Tuning a nanobody against a Rhodococcus DUF732 domain-containing protein

The starting nanobody: QLQLQESGPGLVKPSETLSLTCTVSGGPIITWLYLWGWIRQPPGKGLEWIGHILLIGRTKYNPSLENRVTISVDTSKNQFSLKLSSVTAADTAVYYCARIHYETRRIDHRGQGTLVTVSS

Its target, a DUF732 domain-containing protein from Rhodococcus: MAIVLGVMFLSACGSDDSAAPEATPTTTAAPTTTKKLTGDDLFVQELRNGGIFPTTSQVPLLTPLARQTCSALASTTLPDDQKFDKMVELSMILGAGKNIFDNQVTAEAYMKASIAAYCPQYLALIPA

Predicted complex (target, then binder):
Amino acid sequence: MAIVLGVMFLSACGSDDSAAPEATPTTTAAPTTTKKLTGDDLFVQELRNGGIFPTTSQVPLLTPLARQTCSALASTTLPDDQKFDKMVELSMILGAGKNIFDNQVTAEAYMKASIAAYCPQYLALIPA
Amino acid sequence: QLQLQESGPGLVKPSETLSLTCTVSGGPIITWLYLWGWIRQPPGKGLEWIGHILLIGRTKYNPSLENRVTISVDTSKNQFSLKLSSVTAADTAVYYCARIHYETRRIDHRGQGTLVTVSS
């Protein structure tokens, strides 16, 4: 019996009590809901994909502004080919000194994550 | 619908600090494309811009006041504030808080105003 669980679970959520990985059961199985991430969860994933790793306490500082991305992109008077760069510039201003996007690279990652999570109809604004 | 409401003491003694708070309701204070600012109107005079803040502490103040003024934001209370130090009778005015569109610099919402009198 090799169920010394305290070792393998120190950094993982959930202990126990799964046996080995299995082929997929077909019926009666535990719920297999794999939901596509949306909203704040997608935003955090996209931040991490872009190299931004907010702490749990930092996330609430970032999401209120990010959730407003659609209305901001719709309300600016700039041509579409300038909107992304302007929002990146504002992201640096709004994030300077306290948030994690105080330079061009991180501000771009923040804006990409914001669009992907909250405003995907504007994905085409992101430069290739 | 967005509303701004000033609060604070209506009477301040000379040499002390005037302190006002603007409470924002109907919309978040953390927002793109807007500045949060203070203006005042001394009796019988026109409006005077005091200053404004873009969230995270990017401030701009009227040069005539900049050594005495601080504008700050409390995002947890959805409020921003004005502190004006070392007041004199010349600082007696109706004080308004405002939301200013970043690109156009026009006020799109303003509080009702609060009279602050500087007197002994």

Numbering is sequential along each chain. The nanobody sits against a largely helical surface. In CDR1, W32 nestles among target residues including L65, A72, M87, L90 and M111, and hydrogen-bonds to the L65 backbone. CDR2 lies against target I93, L94 and K98, while CDR3 reaches target L90, T76 and T77. All structures and outcomes here are computed rather than measured, so real binding may differ.

Step 1. Problem: Binder T31 hydrogen-bonds to target Q68, while L54, I56 and R58 together cover target I93, L94 and K98. Is the T31→S, L54→S, I56→K, R58→N variant a poorer binder than the starting design? Solution: Yes, it is predicted to be far poorer and cannot be placed reliably. Losing hydrophobic side chains from CDR2 may contribute.

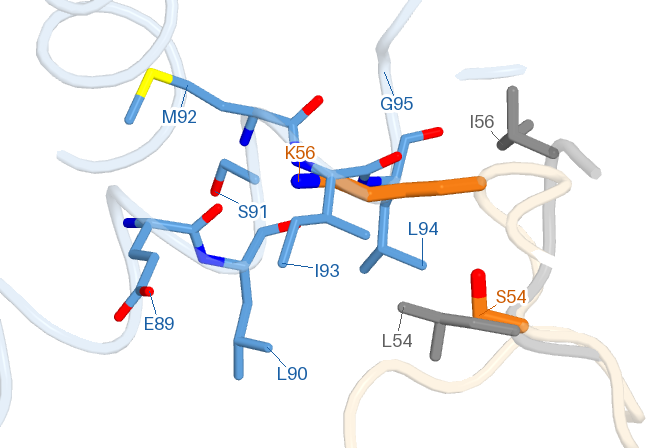
I56→K and L54→S laid onto the earlier pose near target I93 and L94, with old side chains gray, new ones orange and target residues blue. Here and below, any dashes link polar atoms that lie close in one sampled model; only those that persist from model to model count as bonds in the text.

Step 2. Problem: Binder L33 rests on target A72 and T76. Would L33→Q make binding worse or better? Solution: Much worse, the prediction says, with no dependable pose. A polar amide probably suits this spot less well than leucine's hydrocarbon.

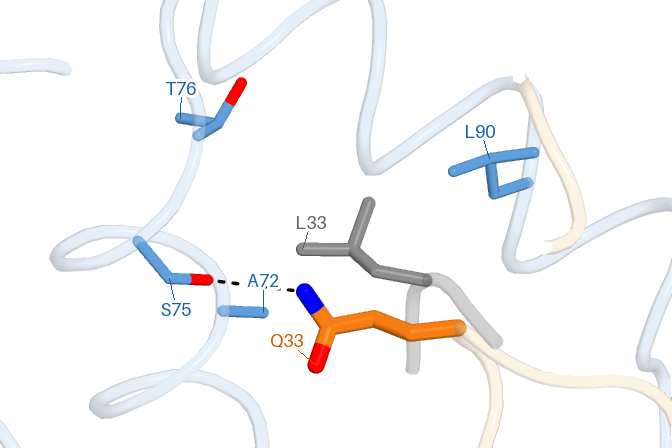
L33→Q beside target A72, T76 and L90.

Step 3. Problem: Binder I30 and T31 meet the target's P64, L65 and Q68 patch, while I56 and R58 touch target K98 and I93. What is the verdict on I30→L, T31→N, I56→M and R58→K: help, hindrance or neither? Solution: A predicted hindrance. The substitutions are fairly conservative, and the uncertain pose leaves the cause open.

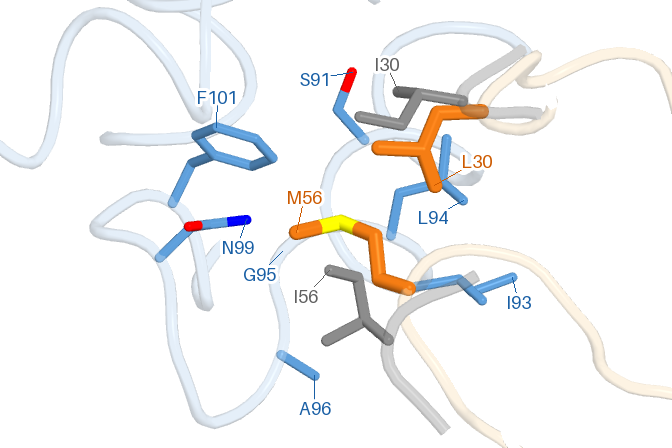
I56→M and I30→L laid onto the earlier pose, with target I93, L94 and A96.

Step 4. Problem: Binder P28 grazes target Q68, L33 meets target A72 and T76, and L54 and R58 share target I93. Is combining P28→E, L33→T, L54→I and R58→W neutral for binding? Solution: No, it is modelled as highly detrimental, without a clear placement. Threonine may be too small and polar at 33, though no substitution is isolated.

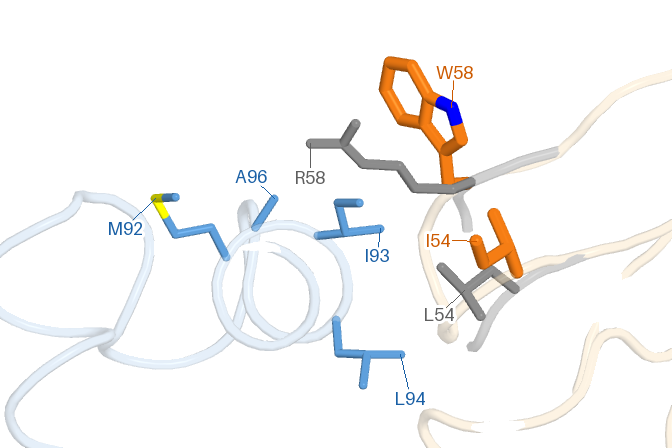
R58→W and L54→I laid onto the earlier pose near target I93 and L94.

Step 5. Problem: Binder P28 only brushes target Q68. Does P28→S alone make a poorer binder than the best design so far? Solution: Yes, poorer by prediction, and its position is uncertain. So light a contact hardly explains this; proline may help shape CDR1 in this design.

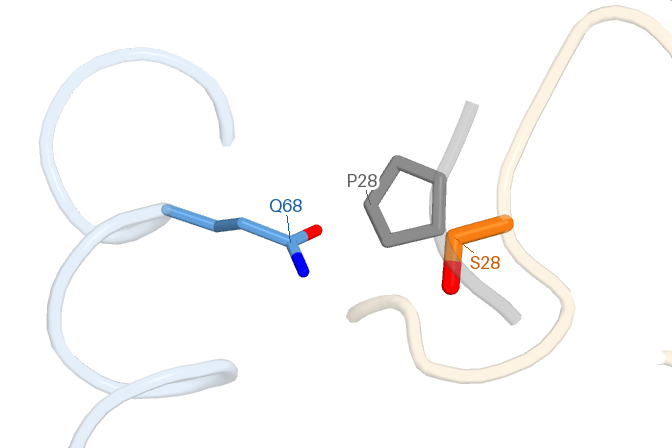
P28→S near target Q68.

Step 6. Problem: Binder L33 lies against target A72 and T76. Hypothetically, would L33→F worsen or improve binding? Solution: It improves predicted binding and is carried forward. F33 keeps both contacts and adds target L78, M87 and L90, suggesting that the ring fills a hydrophobic hollow more fully. Binder L54 and L55 gain target L90, L55 also gains I93, and binder W32 loses target L94.

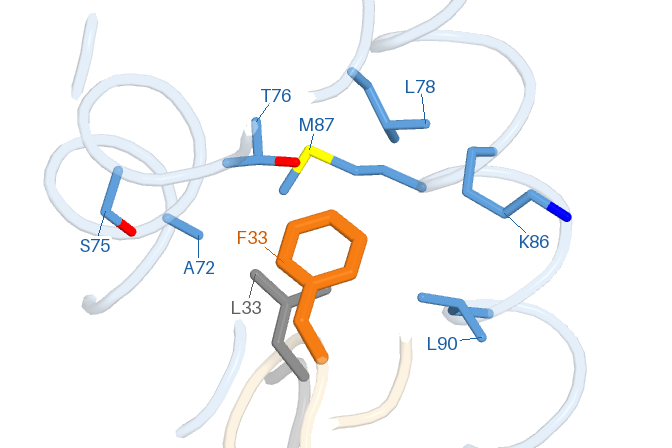
L33→F among target A72, T76, L78, M87 and L90.

Step 7. Problem: Binder F33 now touches target A72, T76, L78, M87 and L90. Is F33→R a help, a hindrance or neither? Solution: A major hindrance to modelled binding, leaving no trustworthy pose. Burying a charge among mostly nonpolar neighbors is probably costly.

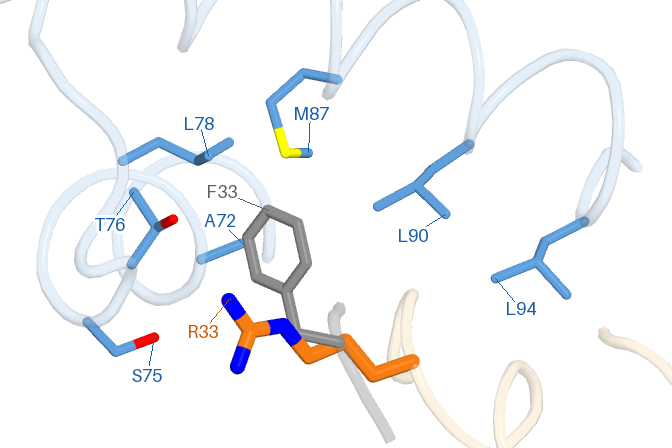
F33→R among target A72, L78, M87 and L90.

Step 8. Problem: Binder T31 bonds to target Q68, F33 occupies the hollow, R58 touches target I93, and R105 has no steady partner. Are T31→S, F33→L, R58→S and R105→K together neutral? Solution: No, they are predicted to be very detrimental, with the pose unresolved. Giving up the ring at 33 plausibly contributes.

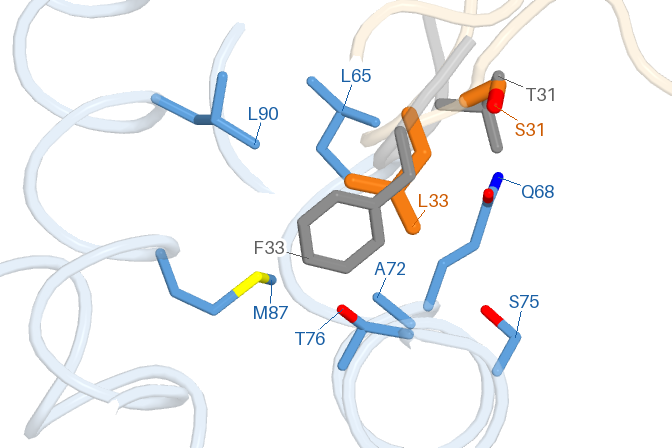
F33→L and T31→S near target Q68, A72 and M87.

Step 9. Problem: Binder F33, L55 and Y102 all touch target L90, and I56 lies on target G97 and K98. Is the F33→I, L55→V, I56→M, Y102→D variant a poorer binder? Solution: Yes, it is expected to be far poorer, and no convincing arrangement emerges. Smaller side chains and a new charge may leave target L90 badly covered.

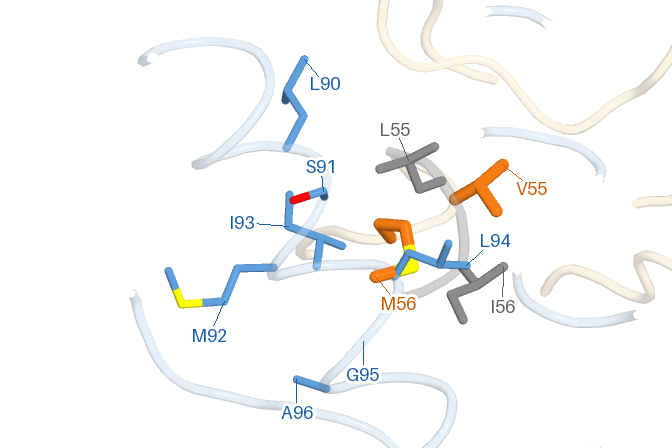
I56→M and L55→V laid onto the earlier pose near target L90, I93 and L94.

Step 10. Problem: Binder I30 and T31 bond to target Q68, W32 fills the pocket around target L65 and M87, and E103 grazes target T77 and L78. Would I30→Q, T31→L, W32→R and E103→V make binding worse or better? Solution: Far worse in the prediction, with no reliable fit. Arginine in tryptophan's hydrophobic pocket is a likely culprit, though it is not tested alone.

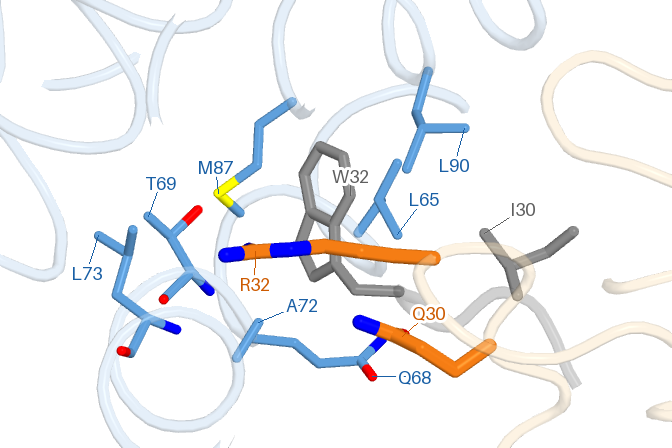
W32→R and I30→Q laid onto the earlier pose near target L65, Q68 and M87.

Step 11. Problem: Binder F33 sits in its hollow, while T31, I56 and R58 reach target Q68, K98 and I93, respectively. What is the verdict on T31→S, F33→L, I56→F and R58→N? Solution: A large computed hindrance, with the placement in doubt. As in step 8, T31→S and F33→L come together, so their effects cannot be separated.

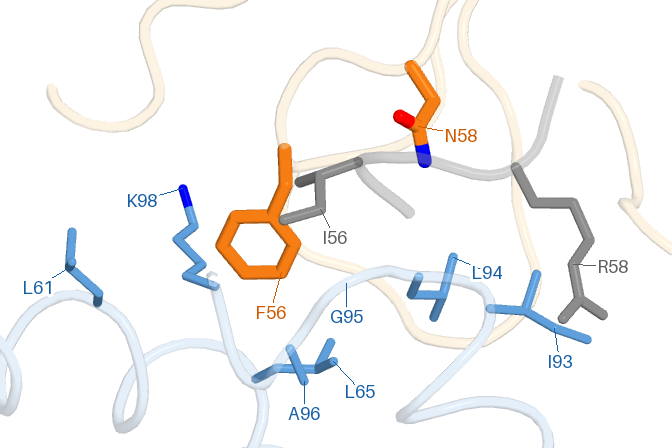
I56→F and R58→N near target I93, L94 and K98.

Step 12. Problem: Binder G57, in CDR2, makes no lasting target contact. Is G57→A neutral as far as binding goes? Solution: No, it is predicted to be beneficial, and it is kept. A57 only brushes target I93 and G97, but the pose shifts. Binder E103 gains a salt bridge to target K86 and I30 reaches target P64, while the hydrogen bonds from I30 and T31 to target Q68 disappear. Alanine may act indirectly by restricting the loop's shape.

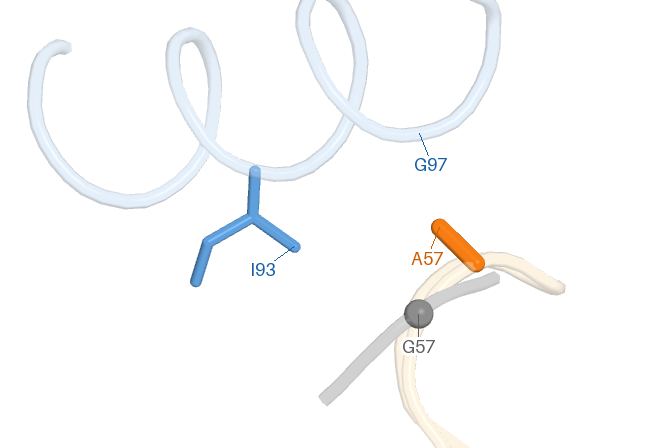
G57→A beside target I93 and G97.

Step 13. Problem: Binder P28 now rests on target Q68, T31 grazes target L65, R58 meets target I93, and R105 lacks a steady partner. Is the P28→S, T31→A, R58→I, R105→G variant poorer than the best design so far? Solution: No, it is a better predicted binder, and all four are kept. S28 leaves the target, A31 still grazes it, and G105 stays clear. I58 retains target I93, perhaps a better match for a nonpolar side chain. As the pose shifts, binder I30 and L55 gain packing against target Q68 and L94, respectively, and I56 loses target K98. No single substitution earns the credit, but P28→S, harmful in step 5, is tolerated in this setting.

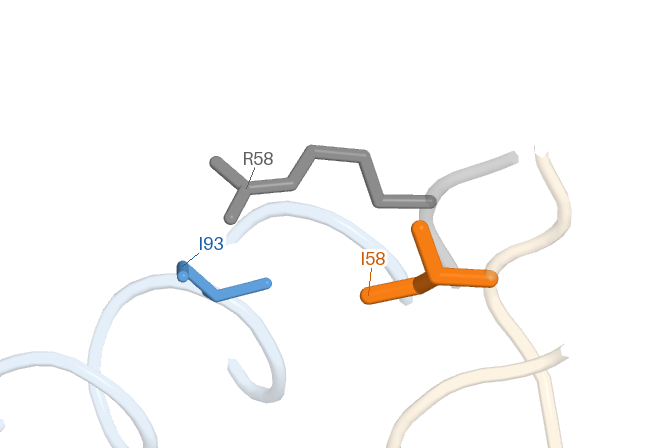
R58→I beside target I93.

Step 14. Problem: Binder W32 and F33 share target A72, M87 and L90, Y34 brushes target T77, and S28 has no steady contact. Would S28→N, W32→I, F33→V and Y34→T worsen or improve binding? Solution: Predicted binding worsens greatly, and the pose becomes unclear. Smaller branched side chains probably cannot fill the space the rings leave.

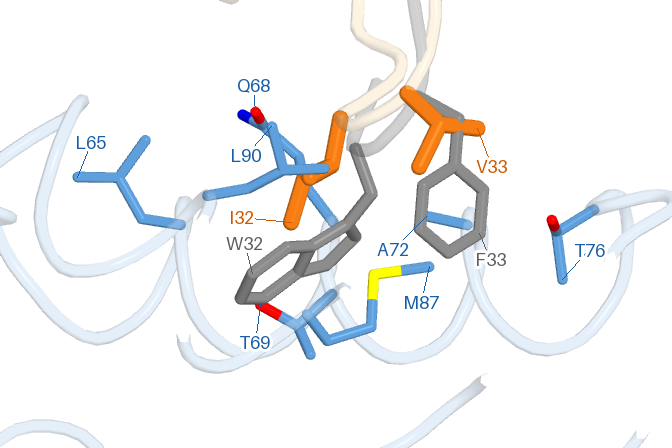
W32→I and F33→V near target L65, A72, M87 and L90.

Step 15. Problem: Binder W32 bonds to the target's L65 backbone, I56 grazes target P64, Y102 bonds to target E89, and E103 pairs with target K86. Are W32→F, I56→Y, Y102→L and E103→D a help, a hindrance or neither? Solution: A hindrance, as modelled. In a shifted pose, F32 still occupies the pocket, Y56 meets target L94 and A96, L102 merely skims target K86 and L90, and D103 bonds to target T76 and T77. These contacts may not repay the lost hydrogen bonds and salt bridge.

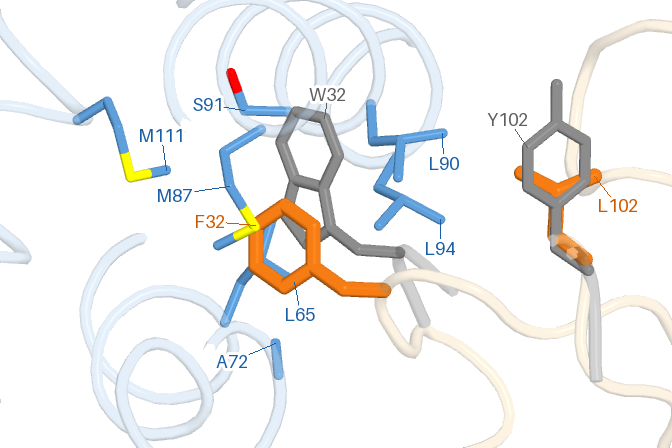
W32→F and Y102→L near target L65, M87 and L90, with the old binder laid onto the new pose.

Step 16. Problem: Binder A31 and I56 lightly touch target L65 and P64, respectively, while I29 and R106 lack steady contacts. Is combining I29→V, A31→G, I56→G and R106→E neutral? Solution: No, it is detrimental to predicted binding. V29 and E106 stay clear, both glycines only skim the target, and binder S28 replaces I30 against target Q68. The glycines may loosen their loops.

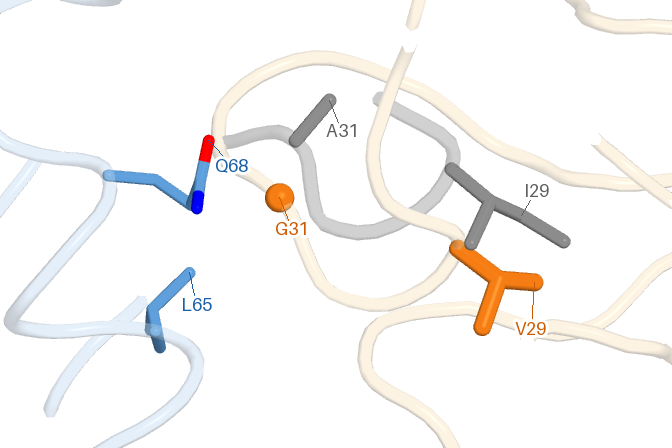
A31→G and I29→V with target L65 and Q68.

Step 17. Problem: Binder I29 has no regular target partner. Does I29→V alone make a poorer binder? Solution: No, it is predicted to be about equivalent, and I29 stays. V29 also makes no steady contact, which suggests that the loss in step 16 involves the other substitutions.

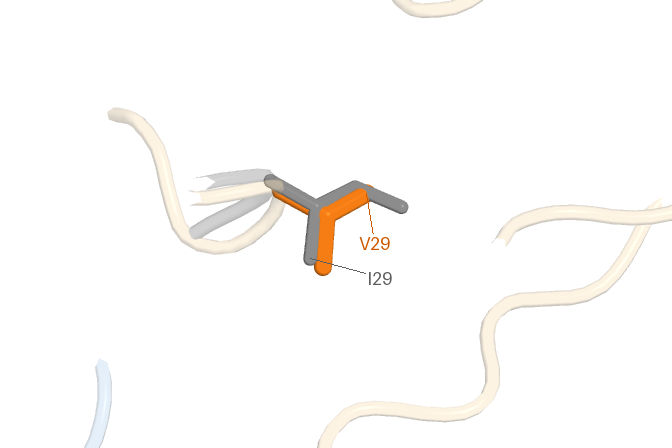
I29→V, with no target residue close enough to draw.

The best design overall comes from step 13 and carries P28→S, T31→A, L33→F, G57→A, R58→I and R105→G. It is predicted to bind far better than the start, with moderate confidence in its interface.

Its sequence: QLQLQESGPGLVKPSETLSLTCTVSGGSIIAWFYLWGWIRQPPGKGLEWIGHILLIAITKYNPSLENRVTISVDTSKNQFSLKLSSVTAADTAVYYCARIHYETGRIDHRGQGTLVTVSS

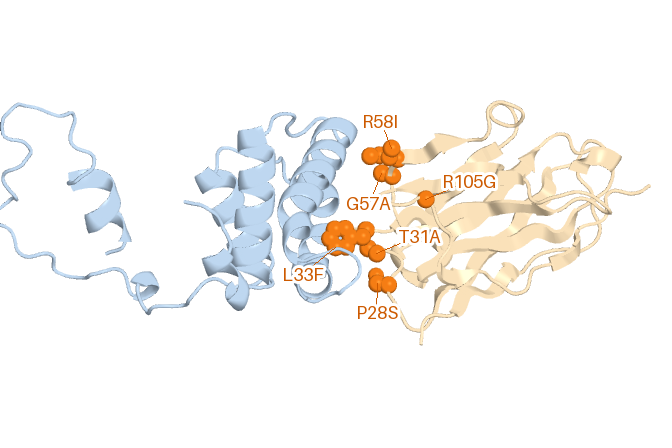
The final complex, with the target pale blue, the binder pale orange and side chains that differ from the start as orange spheres.

For this target, the predictions favor an aromatic pair in CDR1: W32 filling the pocket and bonding to the target's L65 backbone, and F33 reaching target L78, M87 and L90. Around them, hydrophobic binder residues I30, L54, L55 and I58 cover target P64, L65, L90, I93 and L94, and alanine is preferred to glycine at 57. In CDR3, Y102 offers a hydrogen bond to target E89 and acidic E103 pairs with target K86, though neither is tested alone. The predictions disfavor polar or charged side chains at 33 and, on the weaker evidence of combined substitutions, shrinking the aromatic pair, putting a charge at 32, or placing glycines at 31 and 56.